Design review of a minibinder against FlgN

The target is the flagella synthesis protein FlgN from Enterobacteriaceae.

Target sequence: MENLALILEKMYGALCELEVTLLEENTQLSGSQIDPVSLQVVTDKKSSLLAAIAHYDTRRQEEETLHHQRAPYAGIQGLETSWQQIHQLTVRLSELNQRSGLLLEKQQENVRKLQNAMNKTRVGQMVYGSDGQSRTGASGRSFNINV

Starting binder sequence: MSLFEKLREDMEETDSLEKILLTVFEEFKKAVEEGDDEAVEAFAKSYDLREIARGLKNPEFREEFERLIEEVASQ

Folding the sequences together gives this model.
């Protein structure tokens, strides 16, 4: 069965799964600690779902050509509603993805902020590092635990 | 451009996992090479560095990151 209604149903299902996946991505990018294993699962799922959506969109366009139909399928029972749902969900996905981009930028800035703050301190230590401790001696140690 | 092509482009531009992992790698490496012990300690407290290294797709970067972690841990 390759009719347009079935294709739209499959597209909508994949978009719903993508919404769940993007919400999970937003959650993980909002955390103070990145879990690479969990984020990799999200990334792989996003890639798989995008490929599925692209596949169904190609089949949708082939059916449009074959049957002389065009989105948004105005006045065609069921198809117009299905297409409207797909469009609305895609807009929501775009918004979720924009939020992921902002959260990503914050995570990258937090990483750089750790380095930049310490560089200012380091200049003074280089002048005093007569025994080399300031470069490697405290690496990996809780050396300056200020308890 | 189709609705889905735009979505796809936007989502590919936010390849967030690889960008974060590379950013942590690059900044940790810089801290180690500069002997910035306070920055190195801050990274180790803020991130599970071994887990981040395992997530890097490029095996050369992964091996280098693991070497840097071992260098720091061998104090």
């Amino acid at each position: 069965m390759e009719n347009l209604a079935l294709i739209l149903e499959k597209m909508y299902g994949a978009l719903c799964e993508l919404e769940v996946t993007l919400l999970e991505e937003n959650t993980q990018l909002s955390g103070s600690q990145i879990d690479p294993v969990s984020l990799q699962v999200v990334t792989d799922k996003k890639s798989s779902l995008l490929a599925a959506i692209a596949h169904y969109d190609t089949r949708r366009q082939e059916e449009e050509t074959l049957h002389h139909q065009r989105a948004p399928y105005a006045g065609i029972q069921g198809l117009e509603t299905s297409w409207q749902q797909i469009h609305q969900l895609t807009v929501r996905l775009s918004e979720l993805n924009q939020r992921s981009g902002l959260l990503l930028e914050k995570q990258q800035e937090n990483v750089r902020k750790l380095q930049n703050a310490m560089n200012k301190t380091r200049v003074g230590q280089m002048v005093y590092g007569s025994d080399g401790q300031s470069r490697t001696g405290a690496s990996g140690r809780s050396f300056n635990i200020n308890v | 451009m189709s609705l889905f092509e735009k979505l796809r482009e936007d989502m590919e531009e936010t390849d967030s996992l690889e960008k974060i992992l590379l950013t942590v790698f690059e900044e940790f490496k810089k801290a180690v090479e500069e002997g910035d012990d306070e920055a190195v300690e801050a990274f180790a407290k803020s991130y599970d560095l071994r887990e981040i290294a395992r997530g890097l797709k490029n095996p050369e970067f992964r091996e280098e990151f693991e070497r840097l972690i071992e260098e720091v841990a061998s104090q």

All structures and outcomes described here are computed predictions, not experimental measurements.

The first step, A31S in the binder's second helix, leaves the ranking essentially unchanged. Alanine only grazes target Q115, and serine does the same, with no hydrogen bond to the target from its new hydroxyl. The starting design remains the parent sequence, on which the next substitution is made.

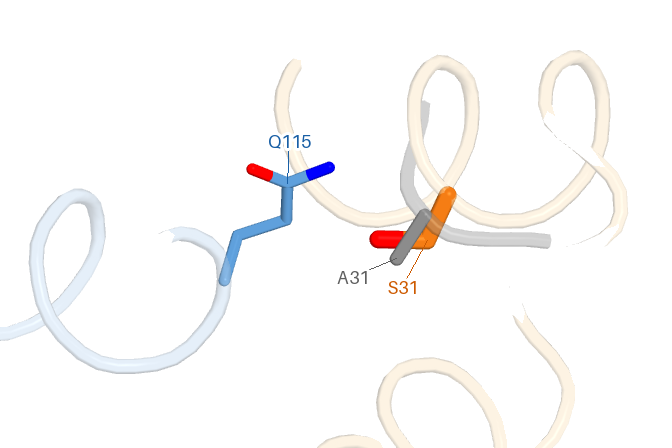
A31S beside target Q115, with the old side chain in gray, the new one in orange and the target's residues in blue. These views use one predicted model apiece and draw its polar contacts as dashes; the discussion ignores those that don't recur across predictions.

E41G, in the third helix, ranks about level with the parent sequence and is not kept. The glutamate brushes target R141 and F143, whereas glycine retains only a faint contact with F143. The modelled pose shifts, but with no clear benefit or cost.

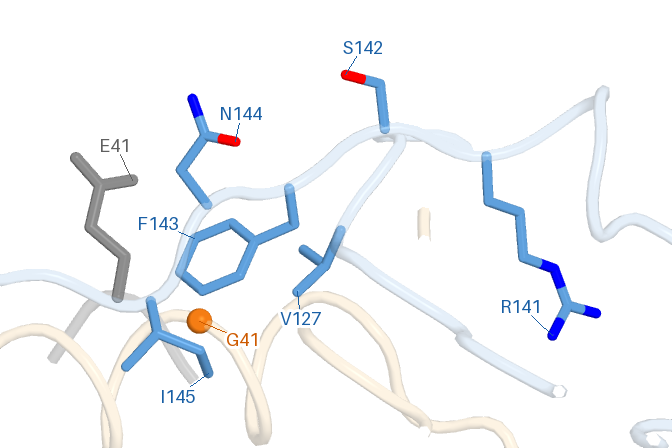
E41G with target V127 and the stretch from R141 to I145.

D10E, in the first helix, brings a predicted gain. The aspartate hardly reaches target N97. Glutamate, one methylene longer, hydrogen bonds to target S94 and makes a backbone hydrogen bond with N97, so the extra reach plausibly suits this polar patch. Elsewhere, binder A42, R50 and V72 pick up contacts with target M118, V147 and I145, respectively, which may also contribute. D10E joins the parent sequence.

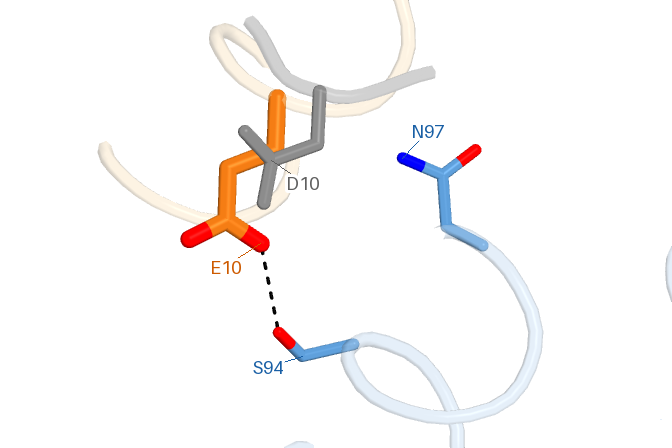
D10E with target S94 and N97.

With R8K, also in the first helix, the ranking holds steady. Arginine and lysine both rest against target L50, probably through the hydrocarbon stretch they have in common. The parent sequence keeps R8.

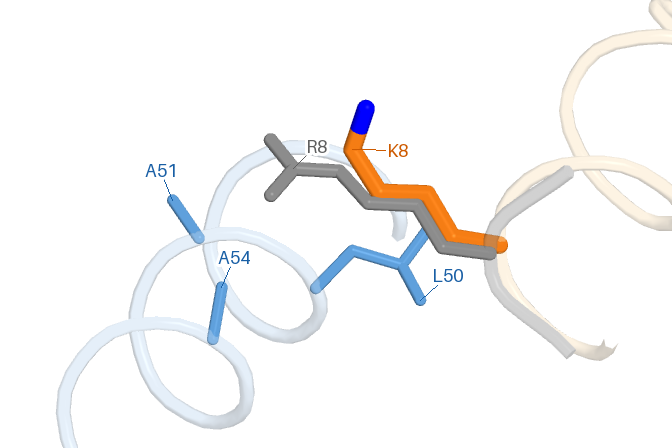
R8K with target L50, A51 and A54.

The next step pairs T14N in the first helix with R50W in the fourth, for no clear predicted gain or loss. Asparagine preserves the threonine's hydrogen bond to target N97, adds one to that residue's backbone and packs against it. Tryptophan keeps the arginine's contact with target V147, while also lying against N146 and bonding to its backbone. These added contacts do not translate into a higher rank, and neither substitution is kept.

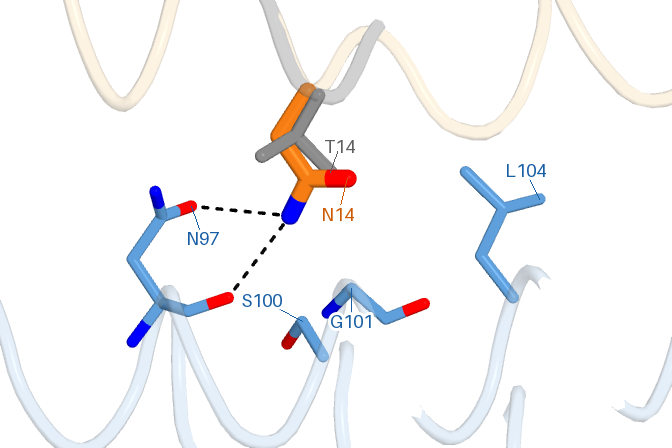
T14N with target N97, S100, G101 and L104.

E38D shortens an acidic side chain in the third helix and ranks about the same. Glutamate skims target M118, R122 and Q125, and aspartate skims only the first two. Binder E41, R50 and V72 also lose their packing against target F143, V147 and I145, which suggests that these contacts with the target's tail count for little. E38 stays.

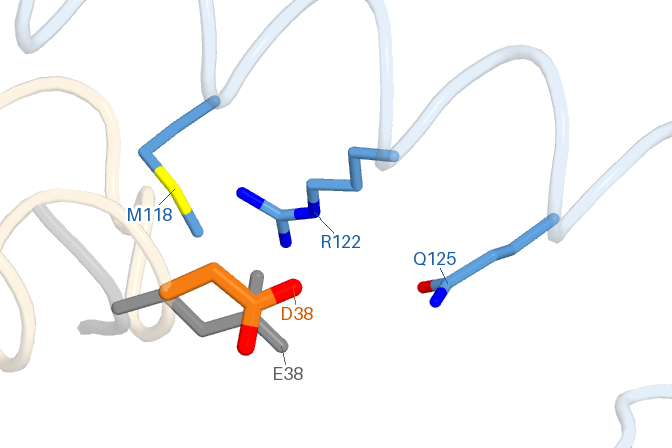
E38D with target M118, R122 and Q125.

L21A in the second helix and D36N in the following loop are made together, and the design ranks higher. Alanine gives up the leucine's contact with target P36. At binder position 36, the aspartate's hydrogen bond to target Q115 is replaced by one from asparagine to N119, along with packing against R122. Binder Y47 gains a contact with target V111, while binder S16 loses one with target L104. This step alone cannot divide the credit, and both substitutions enter the parent sequence.

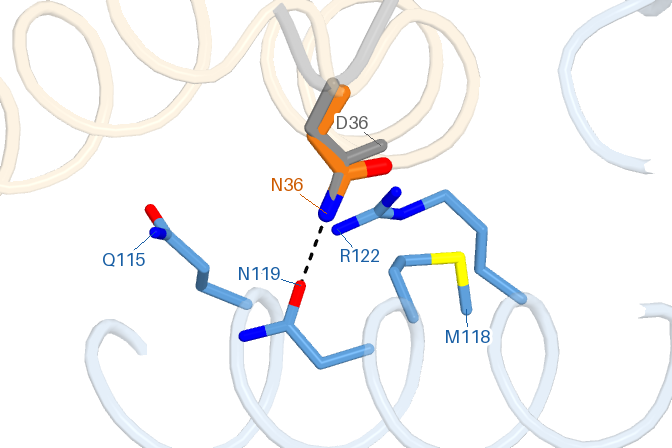
D36N with target Q115, M118, N119 and R122.

Combining S16L in the second helix with F43V in the third gives a predicted loss. Leucine trades the serine's hydrogen bond to target E25 for packing against it, keeps L29 and adds L104. The phenylalanine spans target V111, L114 and Q115, whereas valine scarcely reaches L114. Binder T14 also loses its hydrogen bond to target N97, and binder I20 its contact with target Q107. Removing the broad aromatic surface is a plausible cause, but the substitutions are not separated, and both are dropped.

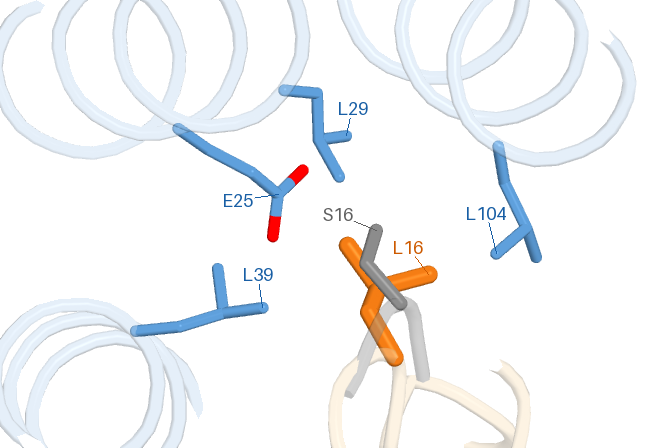
S16L with target E25, L29, L39 and L104.

E18N, in the second helix, ranks higher and is carried forward. Neither residue has a lasting contact with the target, so direct contacts do not explain the result. Binder T14, S16 and E51 gain packing against target S100, L104 and V37, respectively. Removing a negative charge may help the binder settle, but that is only an inference.

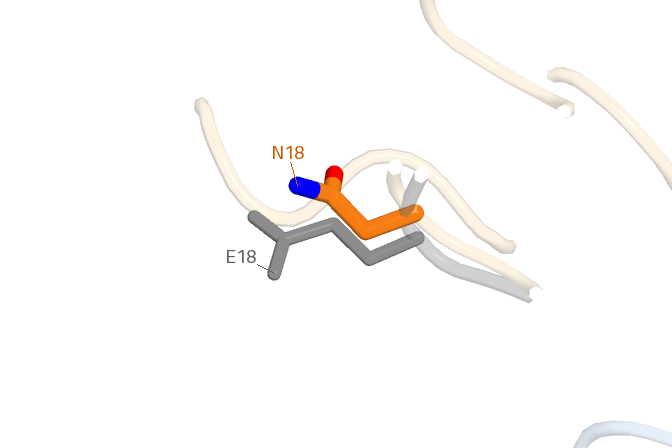
E18N, with no target residue near enough to be drawn.

S16A makes no appreciable difference to the ranking. Alanine lies against target L29 and L104, as serine does, but cannot hydrogen bond to E25. That bond therefore looks dispensable, and its absence is unlikely to explain the earlier loss with S16L and F43V, although leucine's bulk still could. The parent sequence retains serine.

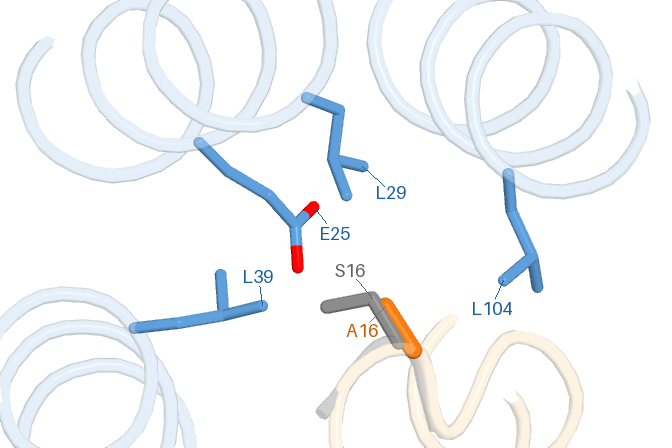
S16A with target E25, L29, L39 and L104.

In the fourth helix, E51Y comes out even with the parent sequence and is set aside. Glutamate and tyrosine both sit against target P36 and V37, so the ring finds no new partner, while binder S16 loses touch with target L104. The site appears to accept quite different side chains.

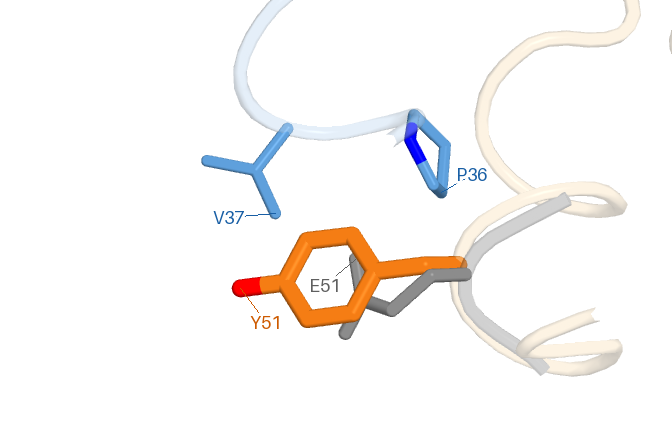
E51Y with target P36 and V37.

R50S, in the same helix, produces neither a predicted gain nor a loss. In this parent sequence the arginine has no persistent target contact, and serine makes none either. Its length and charge seem unimportant to the interface, and the substitution is not adopted.

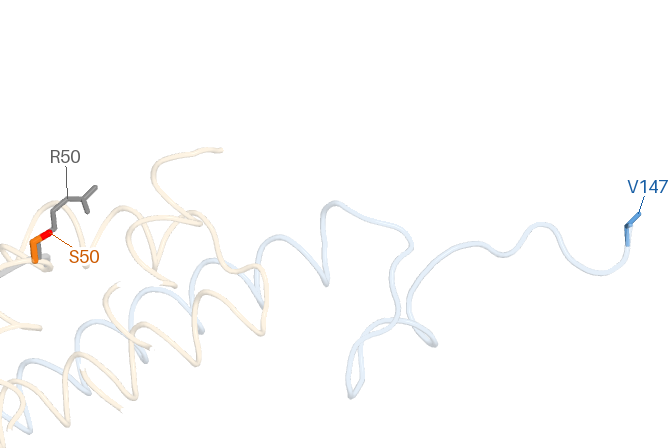
R50S with target V147.

N36D restores the original loop residue, and the ranking hardly moves. Asparagine's hydrogen bond to target N119 and packing against R122 give way to a hydrogen bond with Q115 and a salt bridge with R122. Binder E34 and A39 gain contacts with target Q115, while A39 leaves target M118 and binder F43 leaves target V111 and Q115. The two arrangements look interchangeable. This hints that L21A mattered more in the earlier pair, though the comparison now includes E18N. N36 stays.

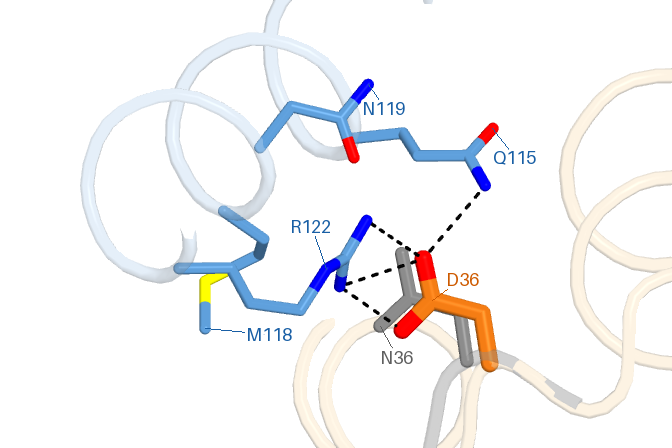
N36D with target Q115, M118, N119 and R122.

V24N in the second helix, together with G35A in the adjoining loop, gives a large predicted loss. In the parent sequence, valine meets target V111 and glycine has no stable target contact. The variant cannot be placed reliably on the target, so its contacts are unknown. A polar amide may be poorly suited to a hydrophobic contact, or the loop may need glycine's backbone freedom. Either or both could be responsible, and neither substitution is kept.

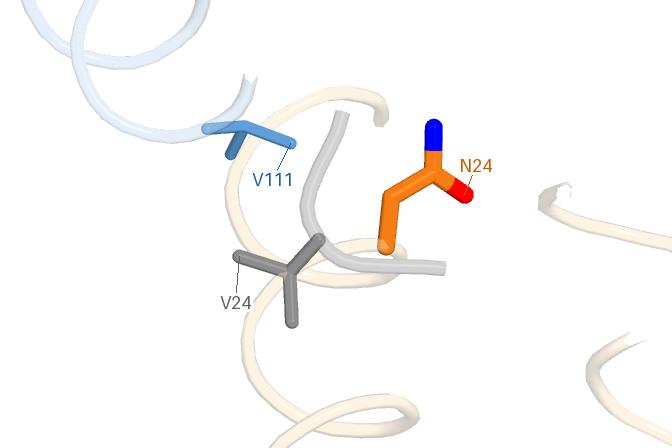
V24N with target V111.

At the binder's C terminus, Q75N ranks on a par with the parent sequence. Neither amide holds a steady contact with the target, and the loss of packing between binder T14 and target S100 has no evident cost. Q75 remains.

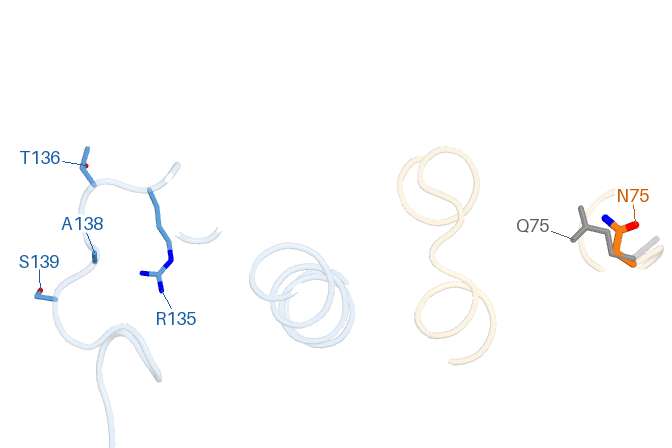
Q75N with target R135, T136, A138 and S139.

F4Y, in the first helix, ranks lower. Phenylalanine occupies a largely hydrophobic pocket formed by target M11, I53, D57, W83 and I86, while tyrosine contacts only I53 and A54. Binder R8 and T14 also lose their packing against target L50 and S100. The pocket probably cannot accommodate the added hydroxyl, which needs both room and a hydrogen bond partner when buried. The parent sequence keeps F4.

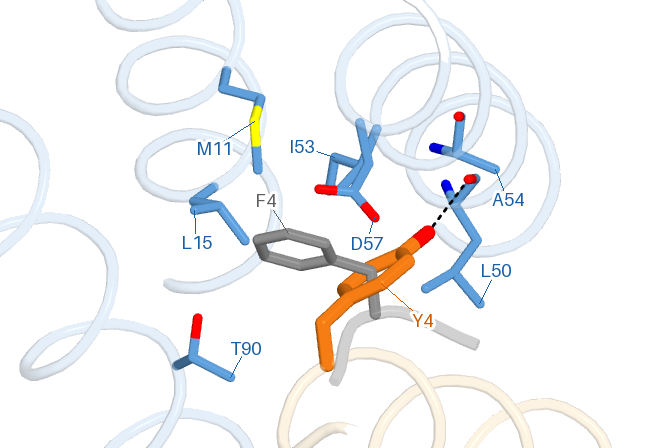
F4Y with target M11, L15, L50, I53, A54, D57 and T90.

L17N in the second helix and D37F in the third together leave the rank much as it was. Leucine lies against target P36, L39 and Q40; asparagine keeps L39 and hydrogen bonds to Q40. The aspartate only brushes the target's tail, whereas phenylalanine packs against A138, R141 and F143 there. Binder Q75 gains a contact with target F143, and binder I20 loses one with target Q107. The substitutions may each be neutral or may offset one another, and neither is carried forward.

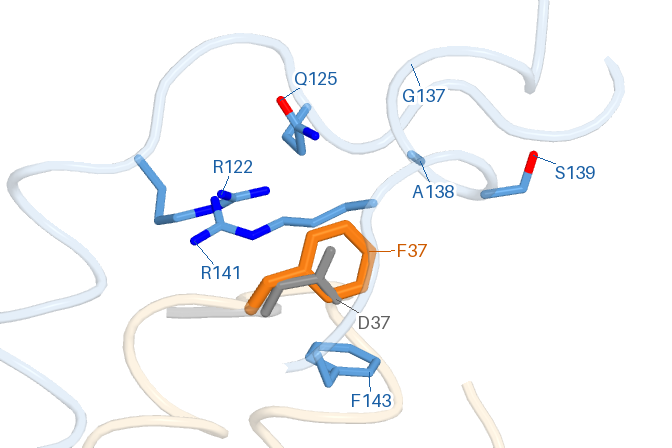
D37F with nearby target residues, including R122, Q125, A138, R141 and F143.

The best design overall carries D10E, E18N, L21A and D36N. It ranks far higher than the starting design, and its interface is predicted with confidence.

Final binder sequence: MSLFEKLREEMEETDSLNKIALTVFEEFKKAVEEGNDEAVEAFAKSYDLREIARGLKNPEFREEFERLIEEVASQ

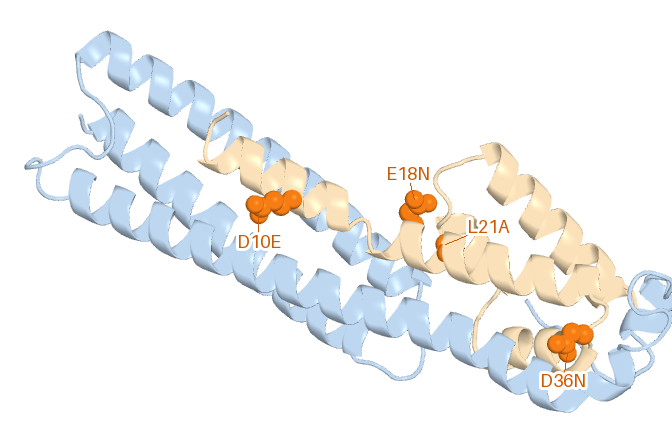
The whole final complex, with the target in pale blue, the binder in pale orange and the side chains that differ from the start as orange spheres.

The predictions favor a binder that covers FlgN's helices with hydrophobic side chains and places polar groups within reach of the neighboring polar residues. In the binder's first helix, the clearest preferences are phenylalanine over tyrosine at position 4, in the pocket around target I53, W83 and I86, and glutamate over aspartate at position 10, reaching target S94 and N97. Binder L3, L7, M11 and I20 add hydrophobic packing in the model, and binder T23 bonds to target Q108, though none of these is varied.

Around target V111 and L114, the predictions favor keeping a hydrophobic binder V24 and a large aromatic F43, with G35 in the loop between their helices, although the evidence comes from paired substitutions. Neutral asparagine is preferred to glutamate at binder position 18, a small residue at 21 may help, and either asparagine or aspartate serves at 36.

The changes to avoid are a hydroxyl on the binder's F4 ring, S16L with F43V, and above all V24N with G35A. Substitutions tried at binder positions 8, 31, 38, 41, 50, 51 and 75 offer little, and extra contacts with the target's C-terminal tail bring no consistent predicted gain. The predictions instead favor preserving the hydrophobic fit against the target's helices and the hydrogen bonds beside it.